Engineer: The target is a UspA domain-containing protein, with this sequence: MYHVLLAVDETESRAVAQANAIIDLSEAKADVRVTLLHSFTDNPSGASAPQVTGVRRAKDALEAAKIETDIVEASGNPADTILDVAEDRNVDCICVGGRKRSPAGKALFGSVAQSVILTAKRPVLVAGEGQR

The starting binder is a nanobody: QVQLVESGGGLVQAGASLRLSCAASGSALEAVNVIMGWYRQAPGKQRELVAAILWHGAFSNYADSVKGRFTISRDRAKNMVYLQMNSLKPEDTAVYYCNFLARYDGKIVESWGQGTQVTVSS

This is the structural model for those sequences.
Amino acid sequence: MYHVLLAVDETESRAVAQANAIIDLSEAKADVRVTLLHSFTDNPSGASAPQVTGVRRAKDALEAAKIETDIVEASGNPADTILDVAEDRNVDCICVGGRKRSPAGKALFGSVAQSVILTAKRPVLVAGEGQR
Amino acid sequence: QVQLVESGGGLVQAGASLRLSCAASGSALEAVNVIMGWYRQAPGKQRELVAAILWHGAFSNYADSVKGRFTISRDRAKNMVYLQMNSLKPEDTAVYYCNFLARYDGKIVESWGQGTQVTVSS
Repeated sequence: MYHVLLAVDETESRAVAQANAIIDLSEAKADVRVTLLHSFTDNPSGASAPQVTGVRRAKDALEAAKIETDIVEASGNPADTILDVAEDRNVDCICVGGRKRSPAGKALFGSVAQSVILTAKRPVLVAGEGQR
Repeated sequence: QVQLVESGGGLVQAGASLRLSCAASGSALEAVNVIMGWYRQAPGKQRELVAAILWHGAFSNYADSVKGRFTISRDRAKNMVYLQMNSLKPEDTAVYYCNFLARYDGKIVESWGQGTQVTVSS
């Protein structure tokens, strides 16, 4: 069982791109399983992870492709929560979303993605909106 | 831990193309996750990130000013990173630097090439 930690934010198009990358991966690997993670940095409305549009869209795409999926929510710094859950669940790889736009400054992957790429001891897959 | 050598710069007219190459060598290329990139520095300006690519993947991204004109790629078999620069403009004039960034042996490792000059005349 190849286990992917899929870290999604609220952005629908990014979450769909990430789910599609995992679906492509499942064509090359047998028995892919996904843990969908959403990290709340601030949750004044009290929303749960399934109520976040990006999480819902990713879950729907993965289930349509018959990929076993569970949802985990966490609070705190997204990079830290991603790395912690990846360790706790002993996942095989981590998928984060990439940005279409370059932020002003030093990195083209976004601060969360770049921190995860440079800190994780596991392979990191980055999927971007309309980039492949 | 990683050495980078750029080549392929030169003087060209606006609208022309150039292909920059970066030869990489060293043990830190074995890192689980490696980011390779191209930066540029125009006279009197700060060095800016142009494009980045994951060494062990297919994902790449670009600064807005070059998106659609520049393409970053890599050849892991030859330890090469490339920047294909099409439709060059005078504002692309800069020294272009190859960059390596990874965690290796418990540390963040960053390396830079010597730079290659690109000059675009109108």

Where do they meet?

Analyst: The site takes in the target's strand from Val124 to Ala127, the helix bearing Ile117 and Leu118, and loop residues including Leu108, Phe109 and Pro123. Numbering runs sequentially along each chain, without an antibody scheme. Every structure and binding effect here is computed, and none is measured. Each design is compared with the parent sequence, meaning the best one so far.

Engineer: Take V32I. In the nanobody's CDR1, Val32 rests against the target's Arg122 and Pro123. What does a longer side chain do?

Analyst: It scores about level with the parent sequence, which stays. Ile32 also reaches the target's Lys121, and the binder's Asn33 picks up Pro123, but its Ile35 loses Gln114 and Leu118. The gains and losses may cancel.

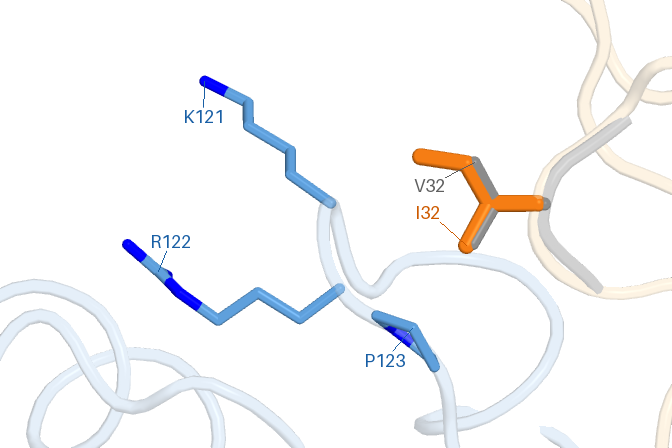
V32I beside target Lys121, Arg122 and Pro123, with the old side chain gray, the new one orange and target residues blue. The close-ups each come from a single predicted structure, whose polar contacts are dashed; only those that persist from model to model count as bonds in the text.

Engineer: What about A52L? Ala52, in CDR2, lies against the target's Leu108 and Phe109.

Analyst: That scores below the parent sequence. Leucine keeps both partners, but the binder loses contacts elsewhere, with the target's Gln114, Ala107 and Lys100. The added bulk probably nudges the surfaces out of register.

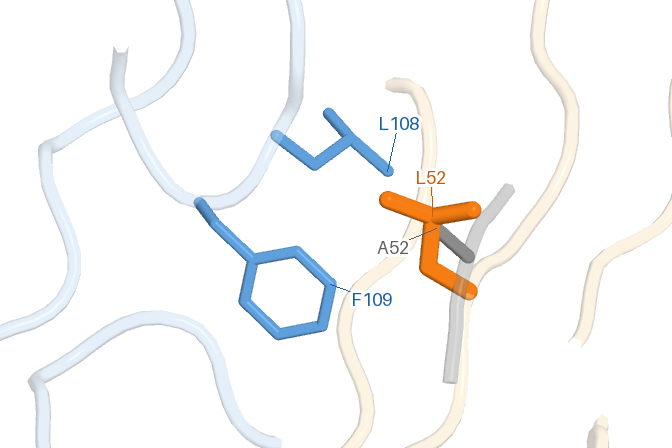
A52L with target Leu108 and Phe109.

Engineer: In CDR1, Asn33 hydrogen-bonds to the target's backbone at Ile117, Arg122 and Val124. How does N33S fare?

Analyst: Far below the parent sequence, with no reliable binding arrangement predicted. An asparagine amide can both donate and accept hydrogen bonds. Serine is polar too, but its hydroxyl is probably too short to bridge the same backbone groups.

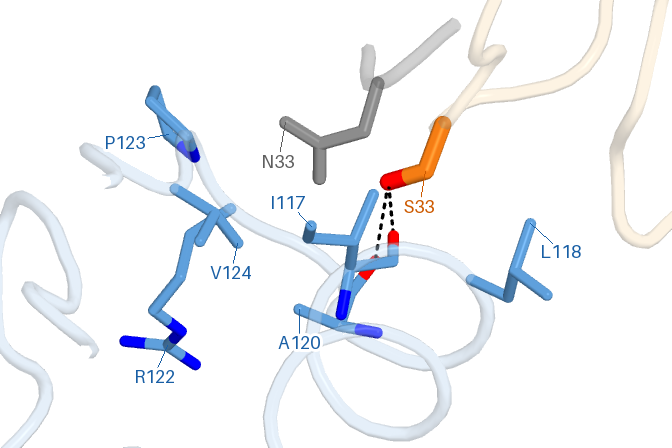
N33S near target Ile117, Arg122 and Val124.

Engineer: And I35E? Ile35, also in CDR1, nestles among the target's Phe109, Gln114, Ile117 and Leu118.

Analyst: The design scores far below the parent sequence, and its placement on the target becomes uncertain. This patch is mostly hydrophobic, so glutamate would likely have to shed water with no positive charge to compensate.

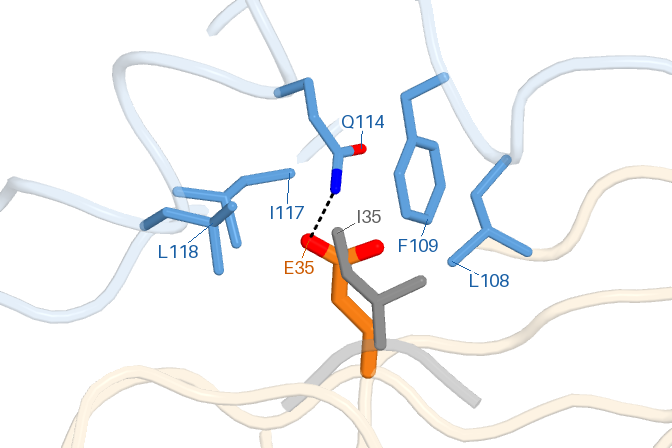
I35E among target Leu108, Phe109, Gln114, Ile117 and Leu118.

Engineer: Phe59 in CDR2 lies across the target's Gly98, Phe109 and Val126. What happens with F59I?

Analyst: It falls far below the parent sequence and yields no trustworthy complex. Isoleucine is still hydrophobic, which suggests that shape matters: a flat aromatic ring can cover a surface that a shorter, branched chain cannot.

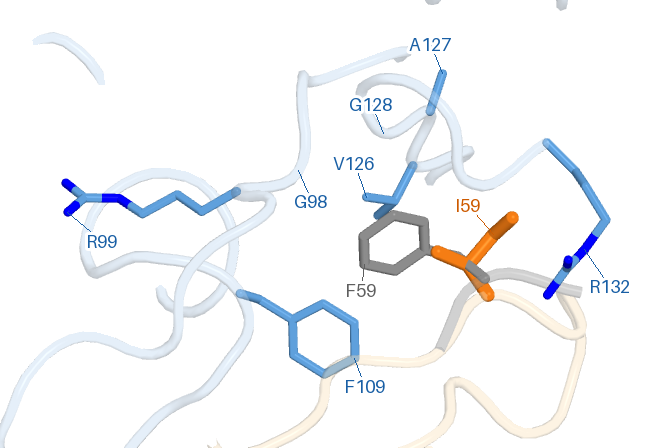
F59I, overlaid on the parent's pose, near target Gly98, Phe109 and Val126.

Engineer: The nanobody's Ile108, in CDR3, only grazes the target's Leu118. How does I108G do?

Analyst: It scores far below the parent sequence, without a dependable pose. So faint a contact does not explain that. Isoleucine may support CDR3 itself, whereas glycine could leave the loop too flexible.

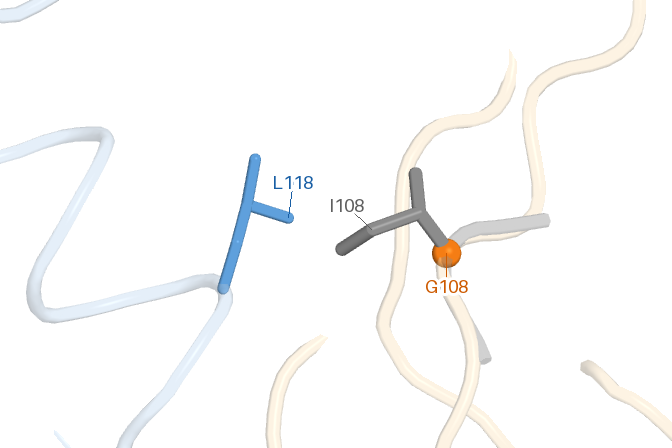
I108G with target Leu118.

Engineer: What of S60L? Ser60, in CDR2, just brushes the target's Gln131.

Analyst: This also lands far below the parent sequence, and the binder has no convincing placement. The original contact offers little explanation. A larger side chain may disturb the neighboring Phe59 and Asn61, which both engage the target.

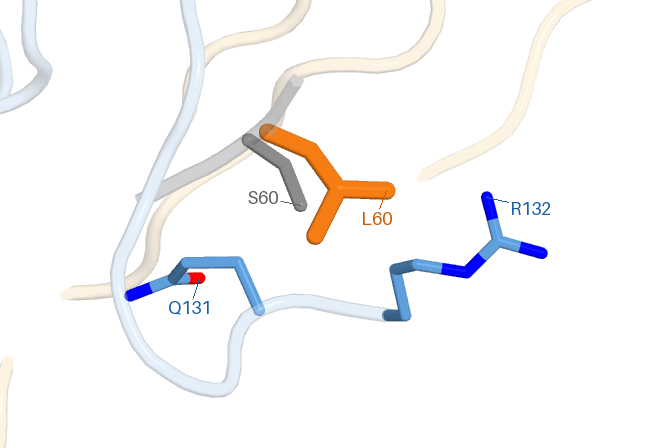
S60L near target Gln131 and Arg132.

Engineer: A102G removes a methyl group in CDR3, where Ala102 has marginal contact with the target's Leu118. Does it register?

Analyst: Yes, it scores below the parent sequence. Gly102 stays just within reach of Leu118, and the binder's Asp64 even gains a salt bridge to the target's Arg101. The contacts do not account for the drop, though a looser CDR3 might.

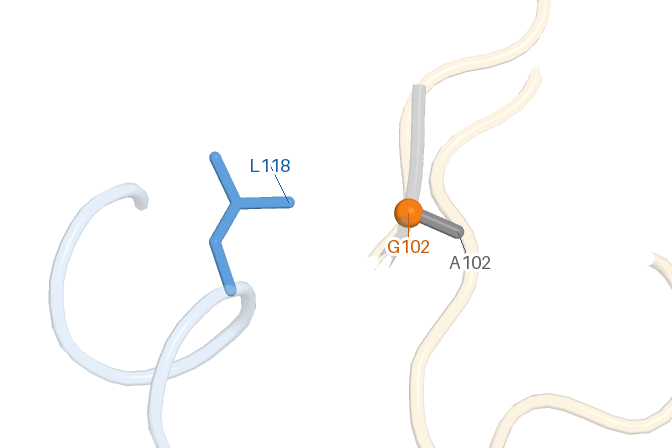
A102G with target Leu118.

Engineer: Back to the binder's Ile35, against the target's Phe109, Gln114, Ile117 and Leu118. What does I35V give?

Analyst: A design that scores far below the parent sequence. Valine retains only Phe109 and loses the helix residues, although it is just one carbon smaller. Together with the glutamate result, this suggests the position needs both hydrophobicity and enough reach.

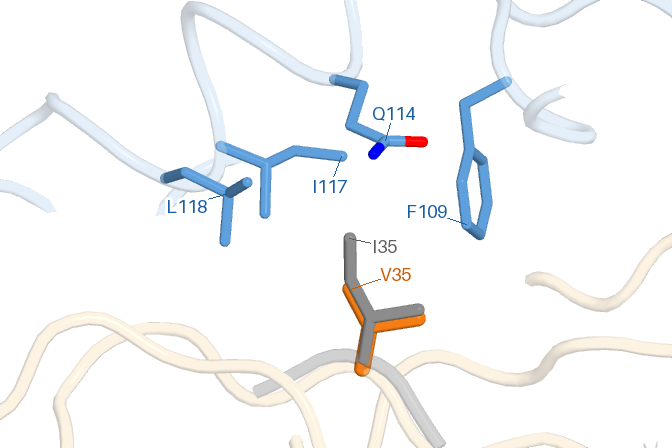
I35V with target Phe109, Gln114, Ile117 and Leu118.

Engineer: N33D keeps the shape of Asn33, the binder residue bonded to the target's backbone at Ile117, Arg122 and Val124. What is the result?

Analyst: It scores far below the parent sequence, and no credible pose emerges. Aspartate replaces the amide's hydrogen-bond donor with a charged oxygen. That would be a poor partner for backbone carbonyls, so matching the shape appears insufficient.

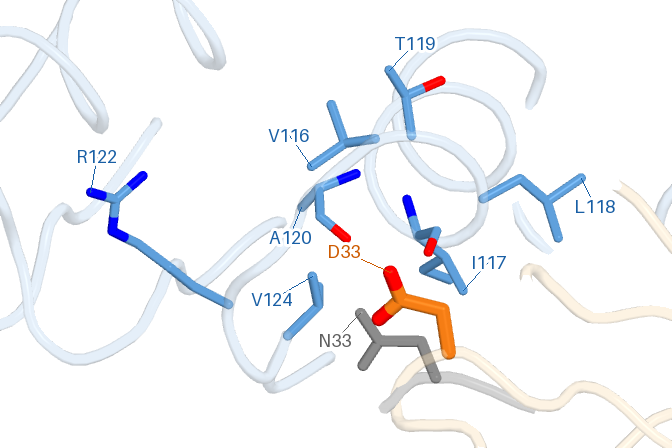
N33D, overlaid on the parent's pose, near target Ile117, Arg122 and Val124.

Engineer: Besides those backbone bonds, Asn33 makes close contact with the target's Ile117 and Val124. What about N33W?

Analyst: Tryptophan puts the design far below the parent sequence, with its docking unresolved. The indole has a hydrogen-bond donor, but the ring is probably too bulky to fit where the small amide does.

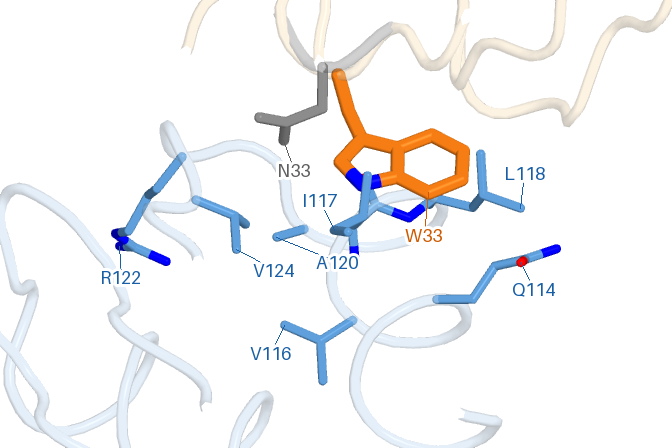
N33W, overlaid on the parent's pose, near target Ile117, Leu118, Arg122 and Val124.

Engineer: Gly57 in CDR2 has no consistent contact with the target. How does G57F score?

Analyst: Above the parent sequence. The new ring settles against the target's Pro123 and Leu125, and the binder's Asn33 gains contact with Pro123. Phenylalanine likely covers hydrophobic surface that glycine leaves unused. G57F is carried forward into the parent sequence.

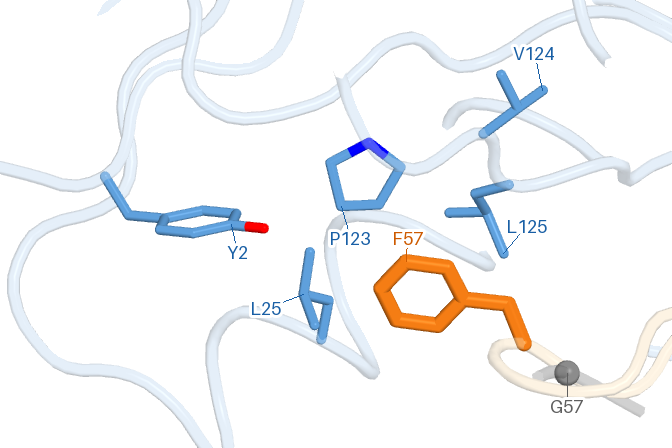
G57F with target Tyr2, Leu25, Pro123, Val124 and Leu125.

Engineer: On that background, consider N33I. Asn33 still bonds to the target's backbone and now touches Ile117, Pro123 and Val124.

Analyst: The design scores far below the new parent sequence, and its binding mode is uncertain. Isoleucine might suit those nonpolar neighbors, but its side chain cannot hydrogen-bond. Serine, aspartate, tryptophan and isoleucine all point toward a need for the amide's particular size and bonding pattern.

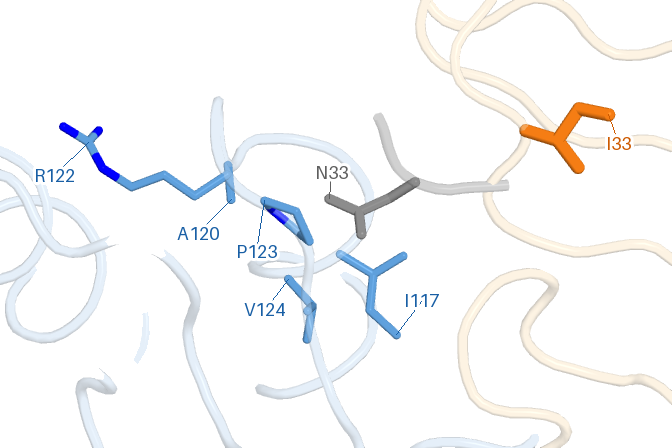
N33I, overlaid on the parent's pose, near target Ile117, Arg122, Pro123 and Val124.

Engineer: Ala58, in CDR2, skims the target's Arg132. What does A58P change?

Analyst: It scores about the same as the parent sequence and is not kept. Proline makes no lasting target contact. The binder's Phe59 gains Gly128, while its Lys67 loses a hydrogen bond to the target's Lys100 backbone. The loop seems to tolerate the stiffer residue without benefiting.

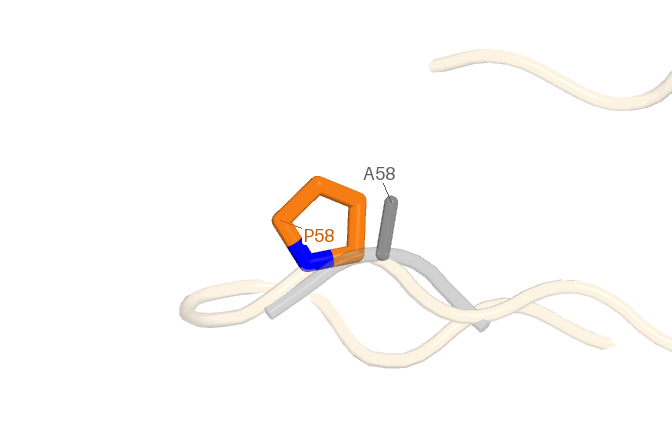
A58P, with no target residue close enough to be drawn.

Engineer: Asn61 in CDR2 hydrogen-bonds to the target's backbone at Arg99 and Leu108, and leans on Leu108 as well. What about N61Y?

Analyst: That drops far below the parent sequence, leaving no well-defined complex. Tyrosine holds its polar group much farther out, so it probably cannot reproduce the bonding, and its ring may crowd the target's loop.

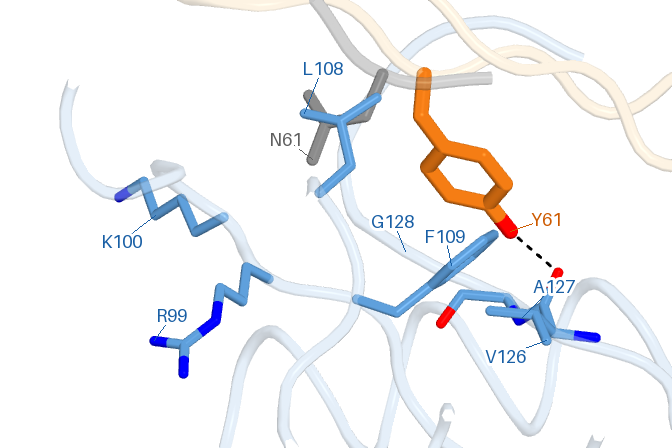
N61Y near target Arg99, Lys100, Leu108 and Phe109.

Engineer: The binder's Phe57 sits against the target's Pro123 and Leu125. How does F57K compare?

Analyst: It scores below the parent sequence. Lysine forms no persistent contact with the target. Length alone seems inadequate here, since a flexible, charged chain is likely to favor water over this nonpolar patch. Phe57 stays.

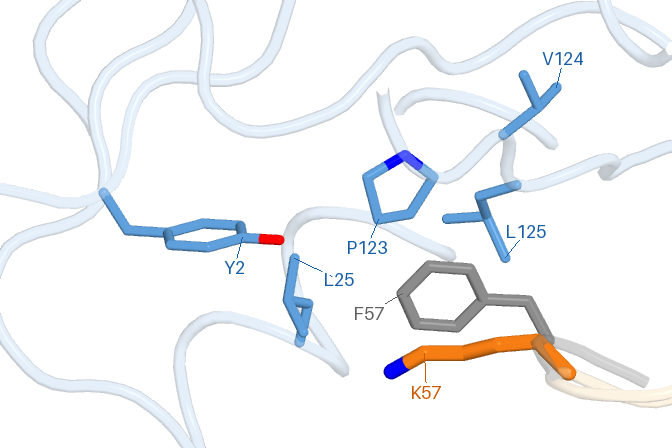
F57K with target Tyr2, Leu25, Pro123, Val124 and Leu125.

Engineer: Return to the binder's Ser60 and its light touch on the target's Gln131. What does S60R do?

Analyst: The design comes in below the parent sequence. Arginine only skirts the target's Gly130 and Gln131. The binder's Asn61 gains Phe109, but hydrogen bonds to the target's Arg99 and Lys100 disappear, as does Ile35's contact with Gln114. As with leucine, extra bulk may unsettle the neighbors while adding little itself.

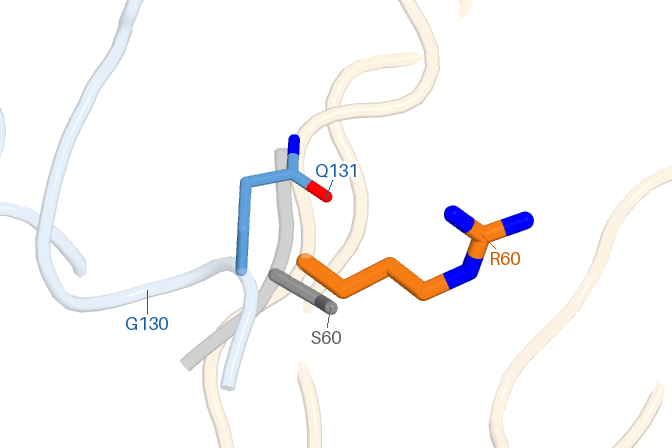
S60R with target Gly130 and Gln131.

Engineer: In the current parent sequence, Phe59 touches the target's Gly98, Phe109, Val126, Ala127 and Gln131. What does F59Y bring?

Analyst: It scores above the parent sequence and is carried forward. Tyrosine keeps the same partners, consistent with the need for a ring that isoleucine suggests. Its hydroxyl may suit the polar rim, but no new hydrogen bond appears, and the contacts do not explain the gain. The binder actually loses Gln114 and its bonds to the target's Arg99 and Lys100. Those same losses accompany S60R, so they alone are unlikely to decide either outcome.

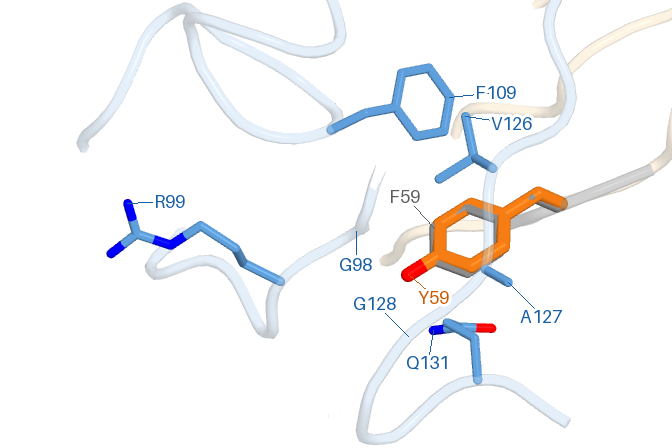
F59Y with target Gly98, Phe109, Val126, Ala127 and Gln131.

Engineer: Which design is best overall?

Analyst: G57F/F59Y, which scores far above the starting nanobody, although its predicted interface is only moderately confident. Its sequence is: QVQLVESGGGLVQAGASLRLSCAASGSALEAVNVIMGWYRQAPGKQRELVAAILWHFAYSNYADSVKGRFTISRDRAKNMVYLQMNSLKPEDTAVYYCNFLARYDGKIVESWGQGTQVTVSS

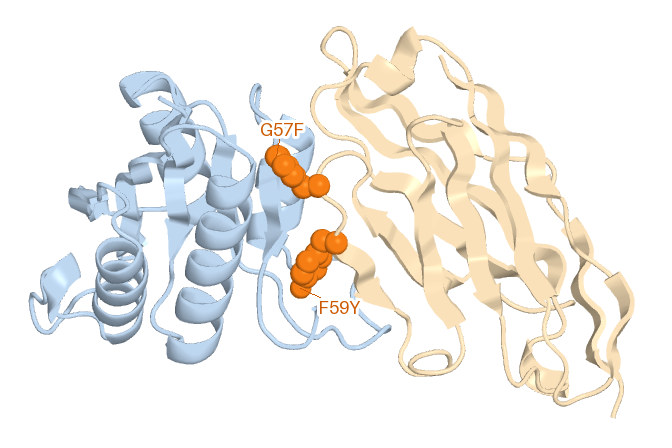
The final complex, with the target pale blue, the binder pale orange and the side chains changed by G57F/F59Y as orange spheres.

Engineer: So what does this target want from a binder?

Analyst: The predictions favor hydrophobic coverage anchored by amides that bond to the target's backbone. On the binder, that means Asn33 for the backbone at Ile117, Arg122 and Val124, and Asn61 for the backbone at Leu108. Ile35 supplies the nonpolar reach to the target's Phe109, Ile117 and Leu118. Aromatic rings are preferred along the target's strand, with the binder's Phe57 over Pro123, Val124 and Leu125, and its Tyr59 against Gly98, Phe109 and Val126. The binder's Leu54 adds to this hydrophobic surface, and its Leu101 and Arg103 engage Leu118, though no mutation tests those positions.

The predictions also favor keeping binder positions 52 and 60 small, while the substitutions at 32 and 58 make little difference. They argue against replacing either asparagine, shortening Ile35, removing the ring at 59, putting charge at 35 or 57, or introducing glycine at 102 or 108 in CDR3, even though those residues hardly meet the target.